The starting design was a 63-residue minibinder directed at a UspA domain-containing protein from Arthrobacter.

Target sequence: MIANDSSASGLPSGPLTYSGPVIAAVIPDQPEGVIRHAAALASSFGTGLVCAYVDMSCYTARNYRDGVERFIPINPDSLNGFDQGTVDRIQEELERRLAGTTVRWSLRGLAGEPAHELSILADRLDASMIVVGTRRPGLSKRLEELVEGSVAAHLAHHQSRPVVVIPLHPHRYGGGR

Starting design: MLKMTFKTVKGLLIAIVRFDNEDEPMIVIIFPKSKEEENLKRAEKIVKALQDNPEDYEEYLKS

Computed backbone of the complex, before any changes:
């Protein structure tokens, strides 16, 4: 039956399997909940973890001939291209935060609009899910605001994998109020 | 104990995951409504993974 893996059953190995990595969108000095949940999910599903930082000050030019991607500043007066310093700082943070994990992980720098670039990465890696943090506390107050302008909503419209949203500082919401 | 409820907003299915007696979600899982059956199974597996690793979310709540 399997012969062609394209399946007489109609179920390819792609989005219905959990073999592809968990992608976690990361920023410098991020509360550790995003990474802790992403690593726990990768471990539970037996996958790798790919952390991705998106530099919005650049965009990606893709060369189809050799597959080389170049990061180009949106501002032509910029003295620096892609912000490698921020990537290096995040790498150091992740090394500390994930020191005890057995999950295989890596950090990747991307350039452009976050939902667009994360969607491309997820397709390229056949990711099982994408994990992001919220931009603000108050997730329970207005779910419609989450779905109208967030990176998470844009991802959900652009690709079919689950988008897991980790609230920043949810304990602060329950602080005696 | 984690509970999961669902809403549909503007073509997106939203799985809202929270502890009993808590108003604030622990996490939210979002996916397109058009892939509902596939992604409901994924959402259930995600919640089970979180329940099976309580140290990860217990610390998150205490911080």
């Amino acid at each position: 039956m399997i012969a062609n893996d394209s399946s007489a059953s109609g179920l390819p190995s792609g989005p219905l399997t959990y073999s592809g990595p968990v992608i976690a969108a990361v920023i410098p000095d991020q509360p550790e909940g995003v990474i802790r949940h992403a690593a726990a999910l990768a471990s539970s599903f037996g996958t790798g973890l790919v952390c991705a930082y998106v530099d919005m000050s650049c965009y990606t030019a893709r060369n189809y001939r050799d597959g080389v991607e170049r990061f180009i500043p949106i501002n032509p007066d910029s003295l620096n291209g892609f912000d490698q310093g921020t990537v290096d700082r995040i790498q150091e943070e992740l090394e500390r935060r994930l020191a005890g994990t057995t999950v295989r992980w890596s950090l990747r720098g991307l350039a452009g609009e976050p939902a667009h670039e994360l969607s491309i990465l997820a397709d390229r890696l056949d990711a099982s899910m994408i994990v992001v943090g919220t931009r603000r506390p108050g997730l329970s107050k207005r779910l419609e605001e989450l779905v109208e302008g967030s990176v998470a909503a844009h991802l959900a419209h652009h690709q079919s994998r689950p988008v897991v949203v980790i609230p920043l500082h949810p304990h602060r919401y329950g602080g005696g109020r | 104990m984690l509970k999961m409820t669902f809403k549909t907003v503007k073509g997106l299915l939203i799985a809202i995951v929270r502890f009993d007696n808590e108003d604030e979600p622990m996490i939210v899982i979002i996916f397109p409504k058009s892939k509902e059956e596939e992604n409901l199974k994924r959402a259930e597996k995600i919640v089970k993974a979180l329940q099976d690793n309580p140290e990860d979310y217990e610390e998150y709540l205490k911080s």

All structures and binding effects described here were computed, and none was measured.

The binder's third strand ran alongside a target strand, with V28 and I30 forming backbone hydrogen bonds to the target's V165 and V163. On one side, binder V9, L12, I14 and I16 covered a largely nonpolar patch including target L143, V147, A153 and A156. On the other, the binder's helices met target H37, L41 and F45. Each round altered the parent, the best design up to that point, and swaps were discarded unless stated otherwise.

## Round 1: L61F and K62Q

Together, L61F and K62Q left predicted affinity essentially unchanged. Both lay in the binder's second helix, where neither original residue held a steady target contact. F61 made none either, and Q62 only grazed target R172.

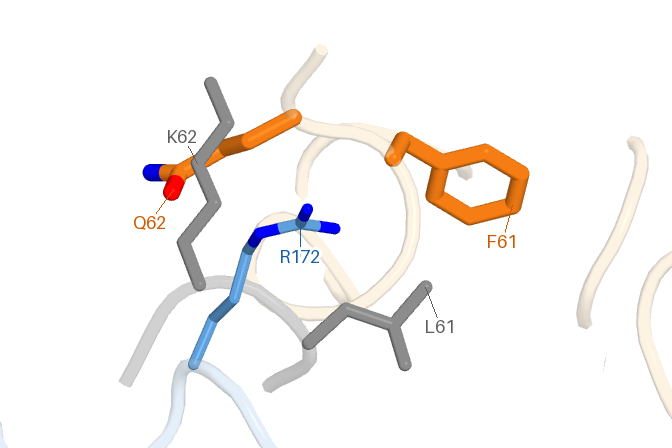
L61F and K62Q near R172, with old side chains in gray (overlaid on the new pose), new ones in orange and the target in blue. Each close-up shows one of several predicted models, with close polar atoms joined by dashes; some don't hold up in repeat predictions, and the text doesn't count them.

## Round 2: E24S and I29F

The calculation disfavored E24S with I29F. The shorter serine gave up the binder loop's light contacts around target L139, and binder P25 and V28 also left that residue. F29 rested on target V164 as isoleucine had, so its extra bulk found no new partner.

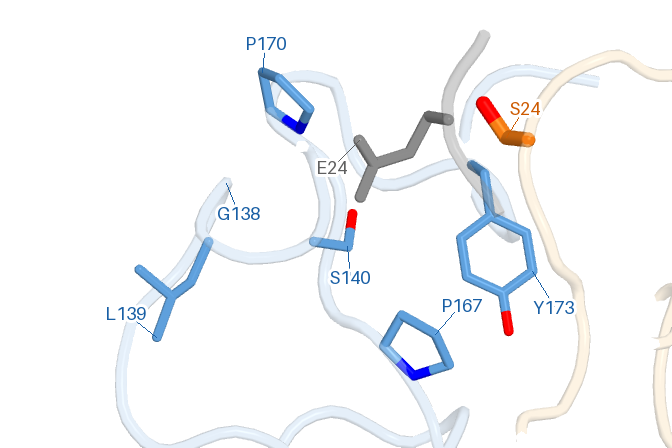
E24S with target G138, L139, S140, P167 and Y173.

## Round 3: E37K and K45R

E37K and K45R, both in the first helix, were predicted to stabilize the complex and were carried forward. Binder position 37 stayed clear of the target, while R45 lay against target Y18 and F45 as lysine had. Arginine's flat guanidinium group can suit aromatic neighbors, but the contacts offered no clear explanation.

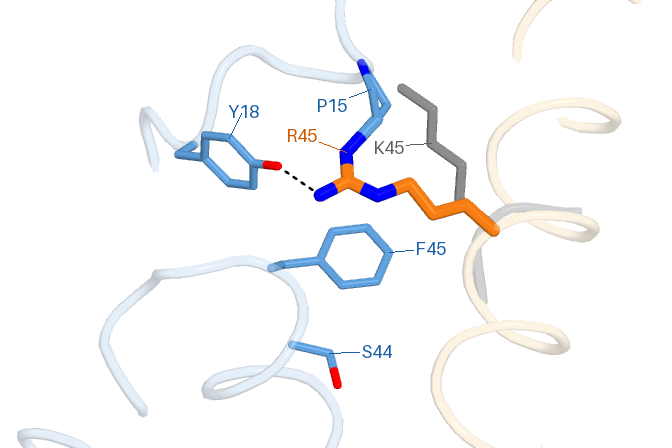
K45R with target P15, Y18, S44 and F45.

## Round 4: I29Y and P32G

Combining I29Y with P32G was expected to reduce affinity sharply. Y29 kept the contact with target V164, but G32 lost proline's contact with target S160, and binder K35 and N39 let go of that serine too. Removing the rigid proline may have loosened the end of the third strand, although the tyrosine could also have contributed.

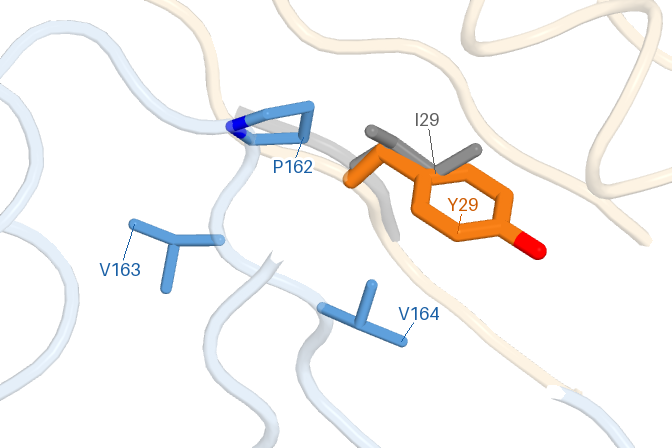
I29Y with target P162, V163 and V164.

## Round 5: V28Y and D56F

The calculation favored V28Y with D56F, and this design became the parent. Valine's side chain had reached only target L139. Tyrosine preserved the strand pairing, nestled among target G138, L143, L146, V165 and P167, and hydrogen-bonded to the L139 backbone. A nonpolar ring with a polar tip plausibly suited this pocket.

In the second helix, F56 added target H37 to aspartate's contact with A40. Elsewhere, the backbone of binder M26 gained a hydrogen bond to target H169. Neither swap could be credited alone.

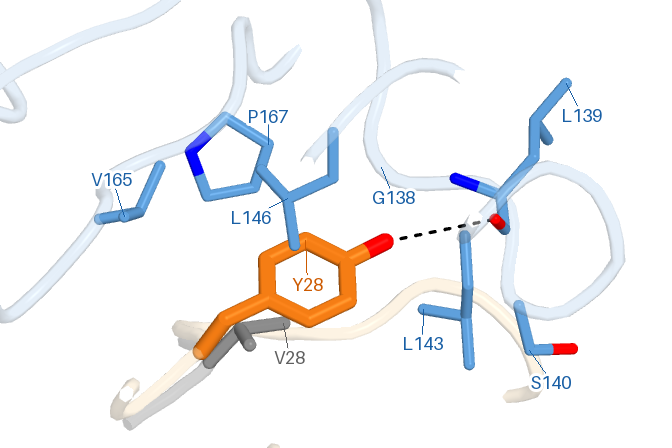
V28Y with target G138, L139, L143, L146, V165 and P167.

## Round 6: K35L and Y60L

K35L paired with Y60L was predicted to destabilize the complex. L35, in a binder loop, gained a contact with target S160. Y60 had spanned target H37, R172 and Y173, with a backbone hydrogen bond to R172, whereas leucine retained only H37. Binder E22 also lost its salt bridge to R172, suggesting a weaker hold on that target loop.

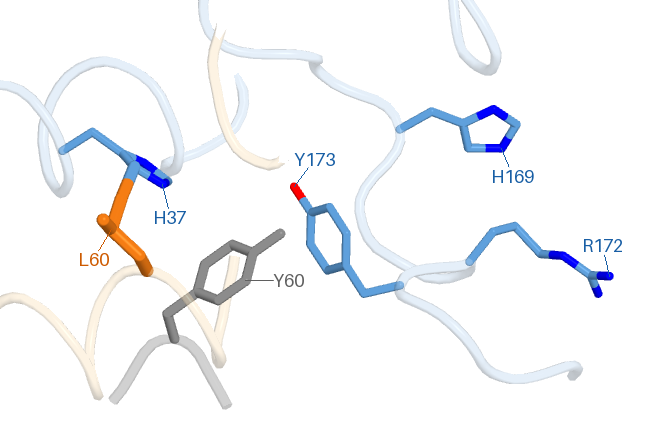
Y60L with target H37, H169, R172 and Y173.

## Round 7: V9P and Q51E

V9P and Q51E were strongly disfavored by the calculation. In the first strand, valine had covered target L143, E144 and V147; proline merely brushed E148, and the binder shifted position. Proline lacks an amide hydrogen and fits poorly within strands, making it the likelier cause, since binder position 51 had no steady target contact in either form.

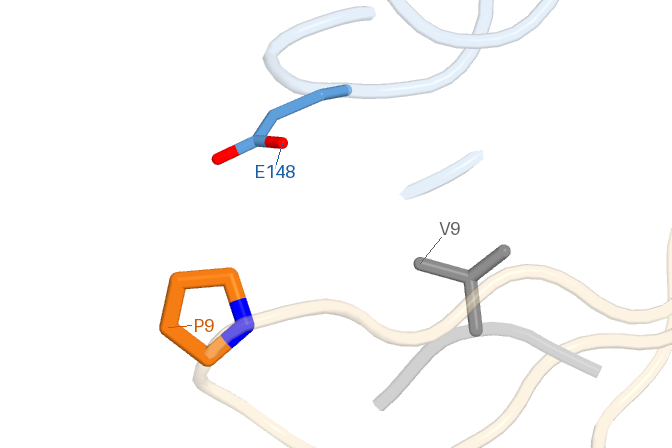
V9P near target E148, with the old binder overlaid on the new pose.

## Round 8: Y60L and L61F

With Y60L and L61F, affinity was expected to fall. L60 kept only a faint contact with target H37, and both positions lost their backbone hydrogen bonds to target R172. L61F had been tolerated on an earlier parent, which pointed tentatively to the missing tyrosine.

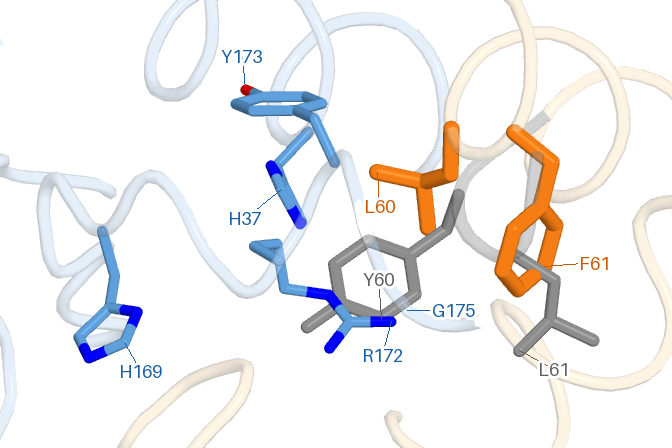
Y60L and L61F with target H37, H169, R172 and Y173.

## Round 9: Y28W and F56H

Introducing Y28W and F56H was predicted to destabilize the complex. Tryptophan stayed in the pocket but lost target G138 and L143, along with the hydrogen bond to the L139 backbone. The smaller, more polar H56 held target A40 but not H37. The pattern suggested that these sites needed more than just an aromatic ring.

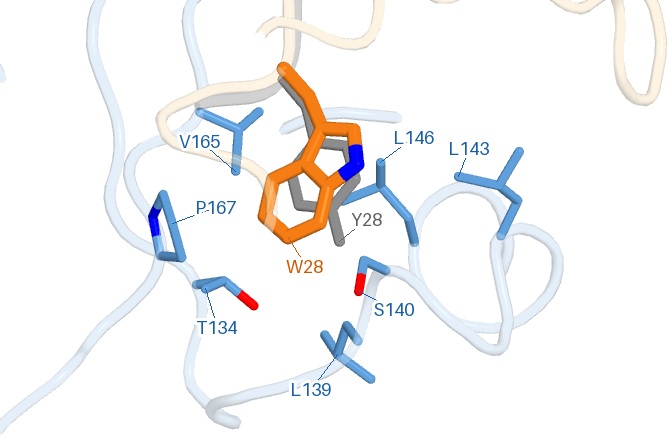
Y28W with target L139, S140, L143, L146, V165 and P167.

## Round 10: R18Q and R42A

R18Q with R42A was expected to reduce affinity greatly. In the binder's second strand, R18 had only skimmed target S140, and glutamine made no steady contact. R42, in the first helix, had lain on target P162 and hydrogen-bonded to Y18 and the S160 backbone. Alanine did none of this, probably the greater loss.

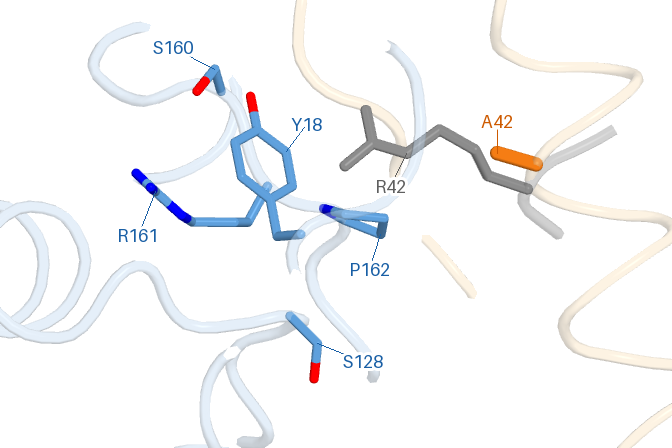
R42A with target Y18, S160, R161 and P162.

## Round 11: R42A and F56M

The calculation heavily disfavored R42A combined with F56M. Methionine preserved the contacts with target H37 and A40, while A42 only grazed target L16 and P162. A second large predicted loss with a different partner supported a need for arginine's reach and hydrogen bonding at binder position 42.

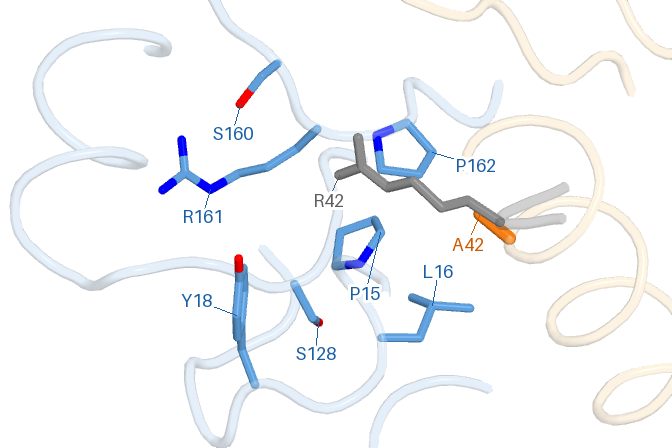
R42A with target L16, Y18, S160 and P162.

## Round 12: L12V and I27L

L12V and I27L were predicted to destabilize the complex severely. From the second strand, L12 had bridged target V147, A153, A156 and H157, but the shorter valine reached only V147. L27 kept target V164 and I166 but lost H37, and binder Y28 lost its hydrogen bond to target L139. Even conservative swaps apparently disturbed the fit.

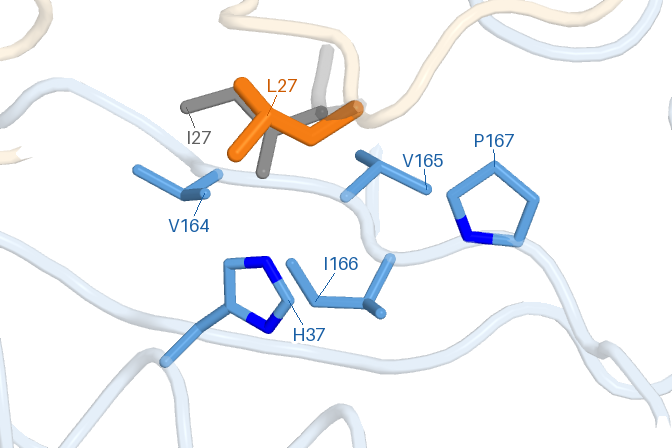
I27L with target H37, V164, I166 and P167.

## Round 13: M26N and K62R

Lower affinity was expected from M26N with K62R. N26, in the third strand, lost the backbone hydrogen bond to target H169, and R62 lost lysine's faint contact with target R172. Asparagine's low strand propensity may have mattered, although that bond also vanished in several designs that retained methionine.

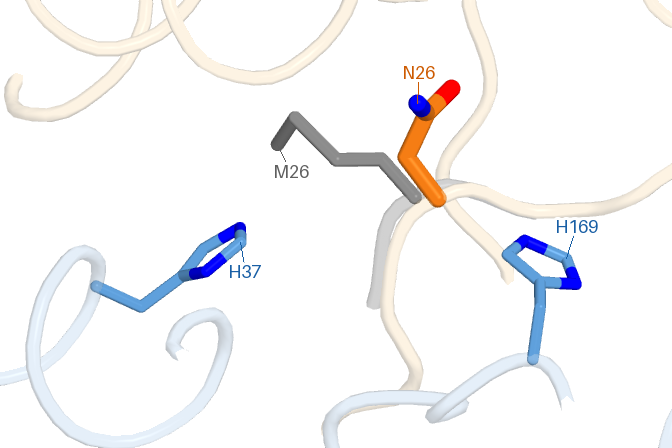
M26N with target H37 and H169.

## Round 14: L12T and P32I

A large destabilization of the complex was predicted for L12T with P32I. The small, polar threonine only skimmed the patch that leucine had covered, and I32 lost proline's light contacts with target A156 and Q159. The binder shifted, bringing its Y28 against target H37 and I166. Either swap might have unseated it.

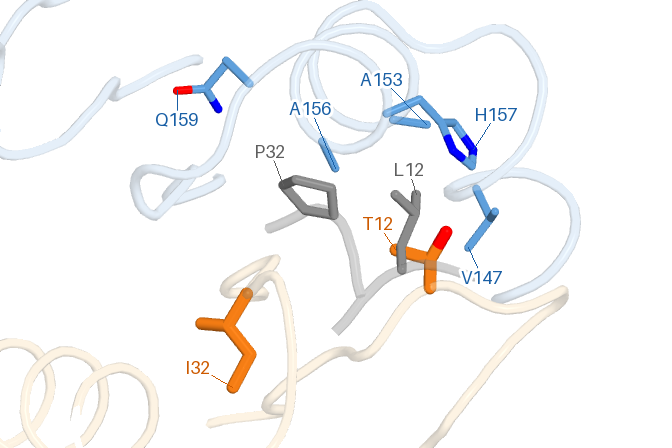
L12T and P32I with target V147, A153, A156, H157 and Q159.

## Round 15: F31H and L61V

F31H together with L61V was strongly disfavored by the calculation. Histidine still lay on target P162, though with a more polar ring, while V61 lost the backbone hydrogen bond to target R172. Binder I30 also left target A156. These changes did not readily explain so large an effect.

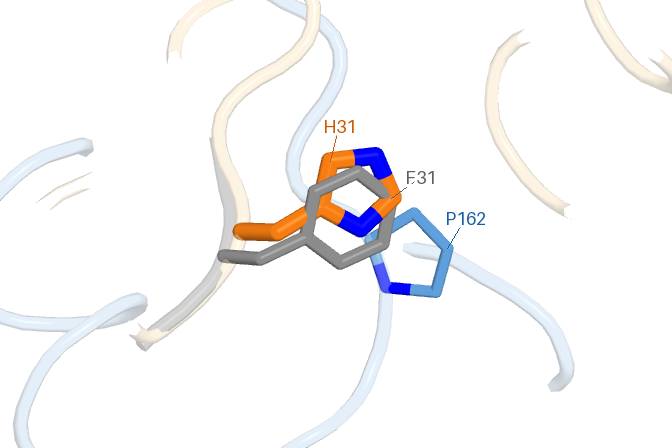
F31H with target P162.

## Round 16: L12A and E44R

L12A and E44R were expected to reduce affinity. Alanine retained only a slight contact with target V147, and binder position 44 remained away from the target. The penalty was milder than in the valine and threonine rounds, so side-chain size at position 12 could not alone explain those results.

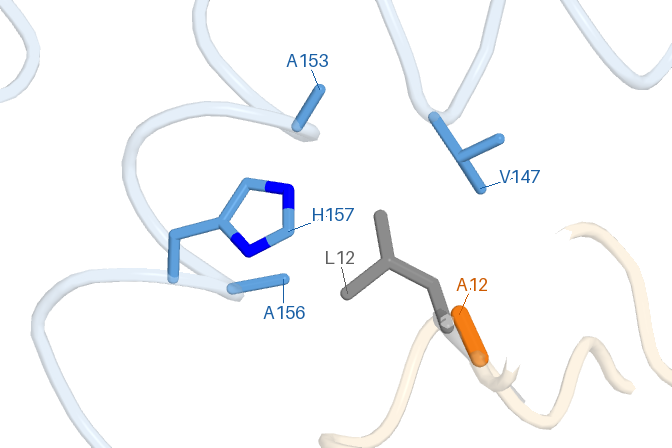
L12A with target V147, A153, A156 and H157.

## Round 17: M26F and F56M

The pairing of M26F and F56M was predicted to destabilize the complex. F26 met target H37 but lacked the backbone hydrogen bond to H169, while binder M56 and I27 both lost H37. The new ring may have displaced them, since M56 had reached that histidine in round 11.

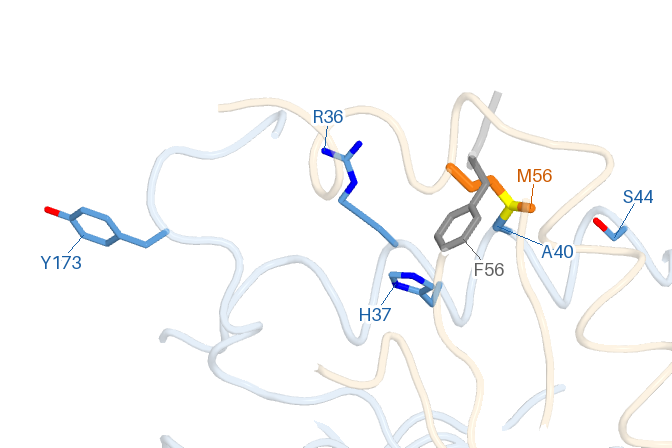
F56M with target R36, H37, A40 and S44.

## Round 18: M26F and Y60L

The calculation disfavored M26F with Y60L. F26 again exchanged target H169 for H37, and L60 had no steady target contact. As in the other Y60L designs, leucine appeared unable to replace the ring's reach toward target R172 and Y173.

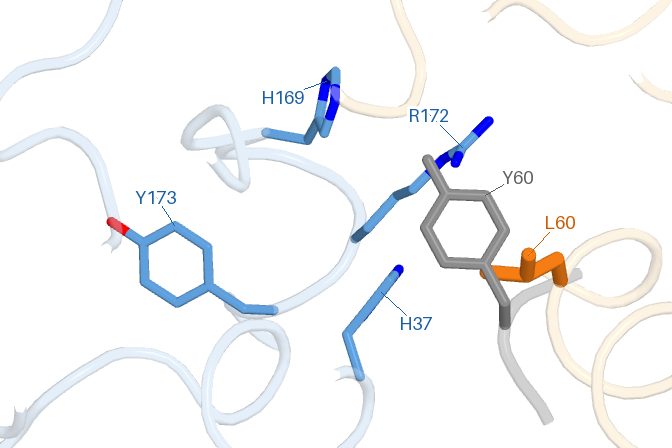
Y60L with target H37, H169, R172 and Y173.

## What the predictions favor

The best design came from round 5 and carried V28Y, E37K, K45R and D56F. It was strongly favored over the starting design by the calculation, and its interface was modelled with confidence.

Final design: MLKMTFKTVKGLLIAIVRFDNEDEPMIYIIFPKSKEKENLKRAERIVKALQDNPEFYEEYLKS

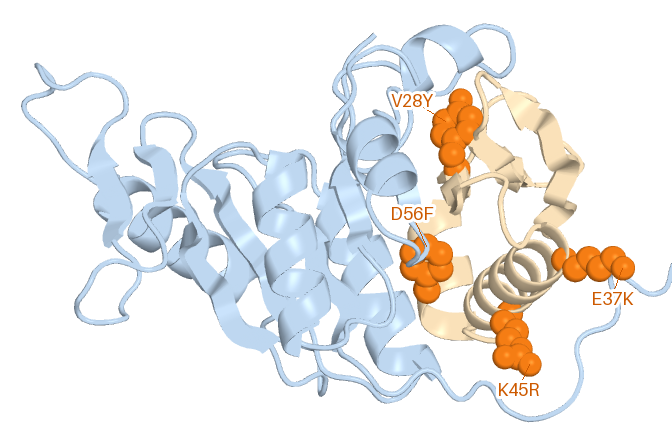
The final complex, with the target in pale blue, the binder in pale orange and side chains differing from the start as orange spheres.

Because swaps always came in pairs, individual preferences remained inferences. The predictions favored a binder strand paired with target V163 and V165, with I27, I30 and F31 supplying nonpolar contacts and Y28 both filling the adjacent pocket and hydrogen-bonding to the target's L139 backbone. They also favored aliphatic V9 and L12 over the patch around target V147, and a long hydrogen-bond donor, R42, beside target S160 and P162. In the binder's second helix, aromatic F56 suited target H37 and A40, and Y60 suited H37, R172 and Y173.

The calculations argued against proline at binder position 9, smaller side chains at 12 or 42, larger rings at 29 and leucine at 60. Designs that replaced M26, Y28, F31, P32 or F56 were also disfavored, even when the new side chain kept some of the same contacts.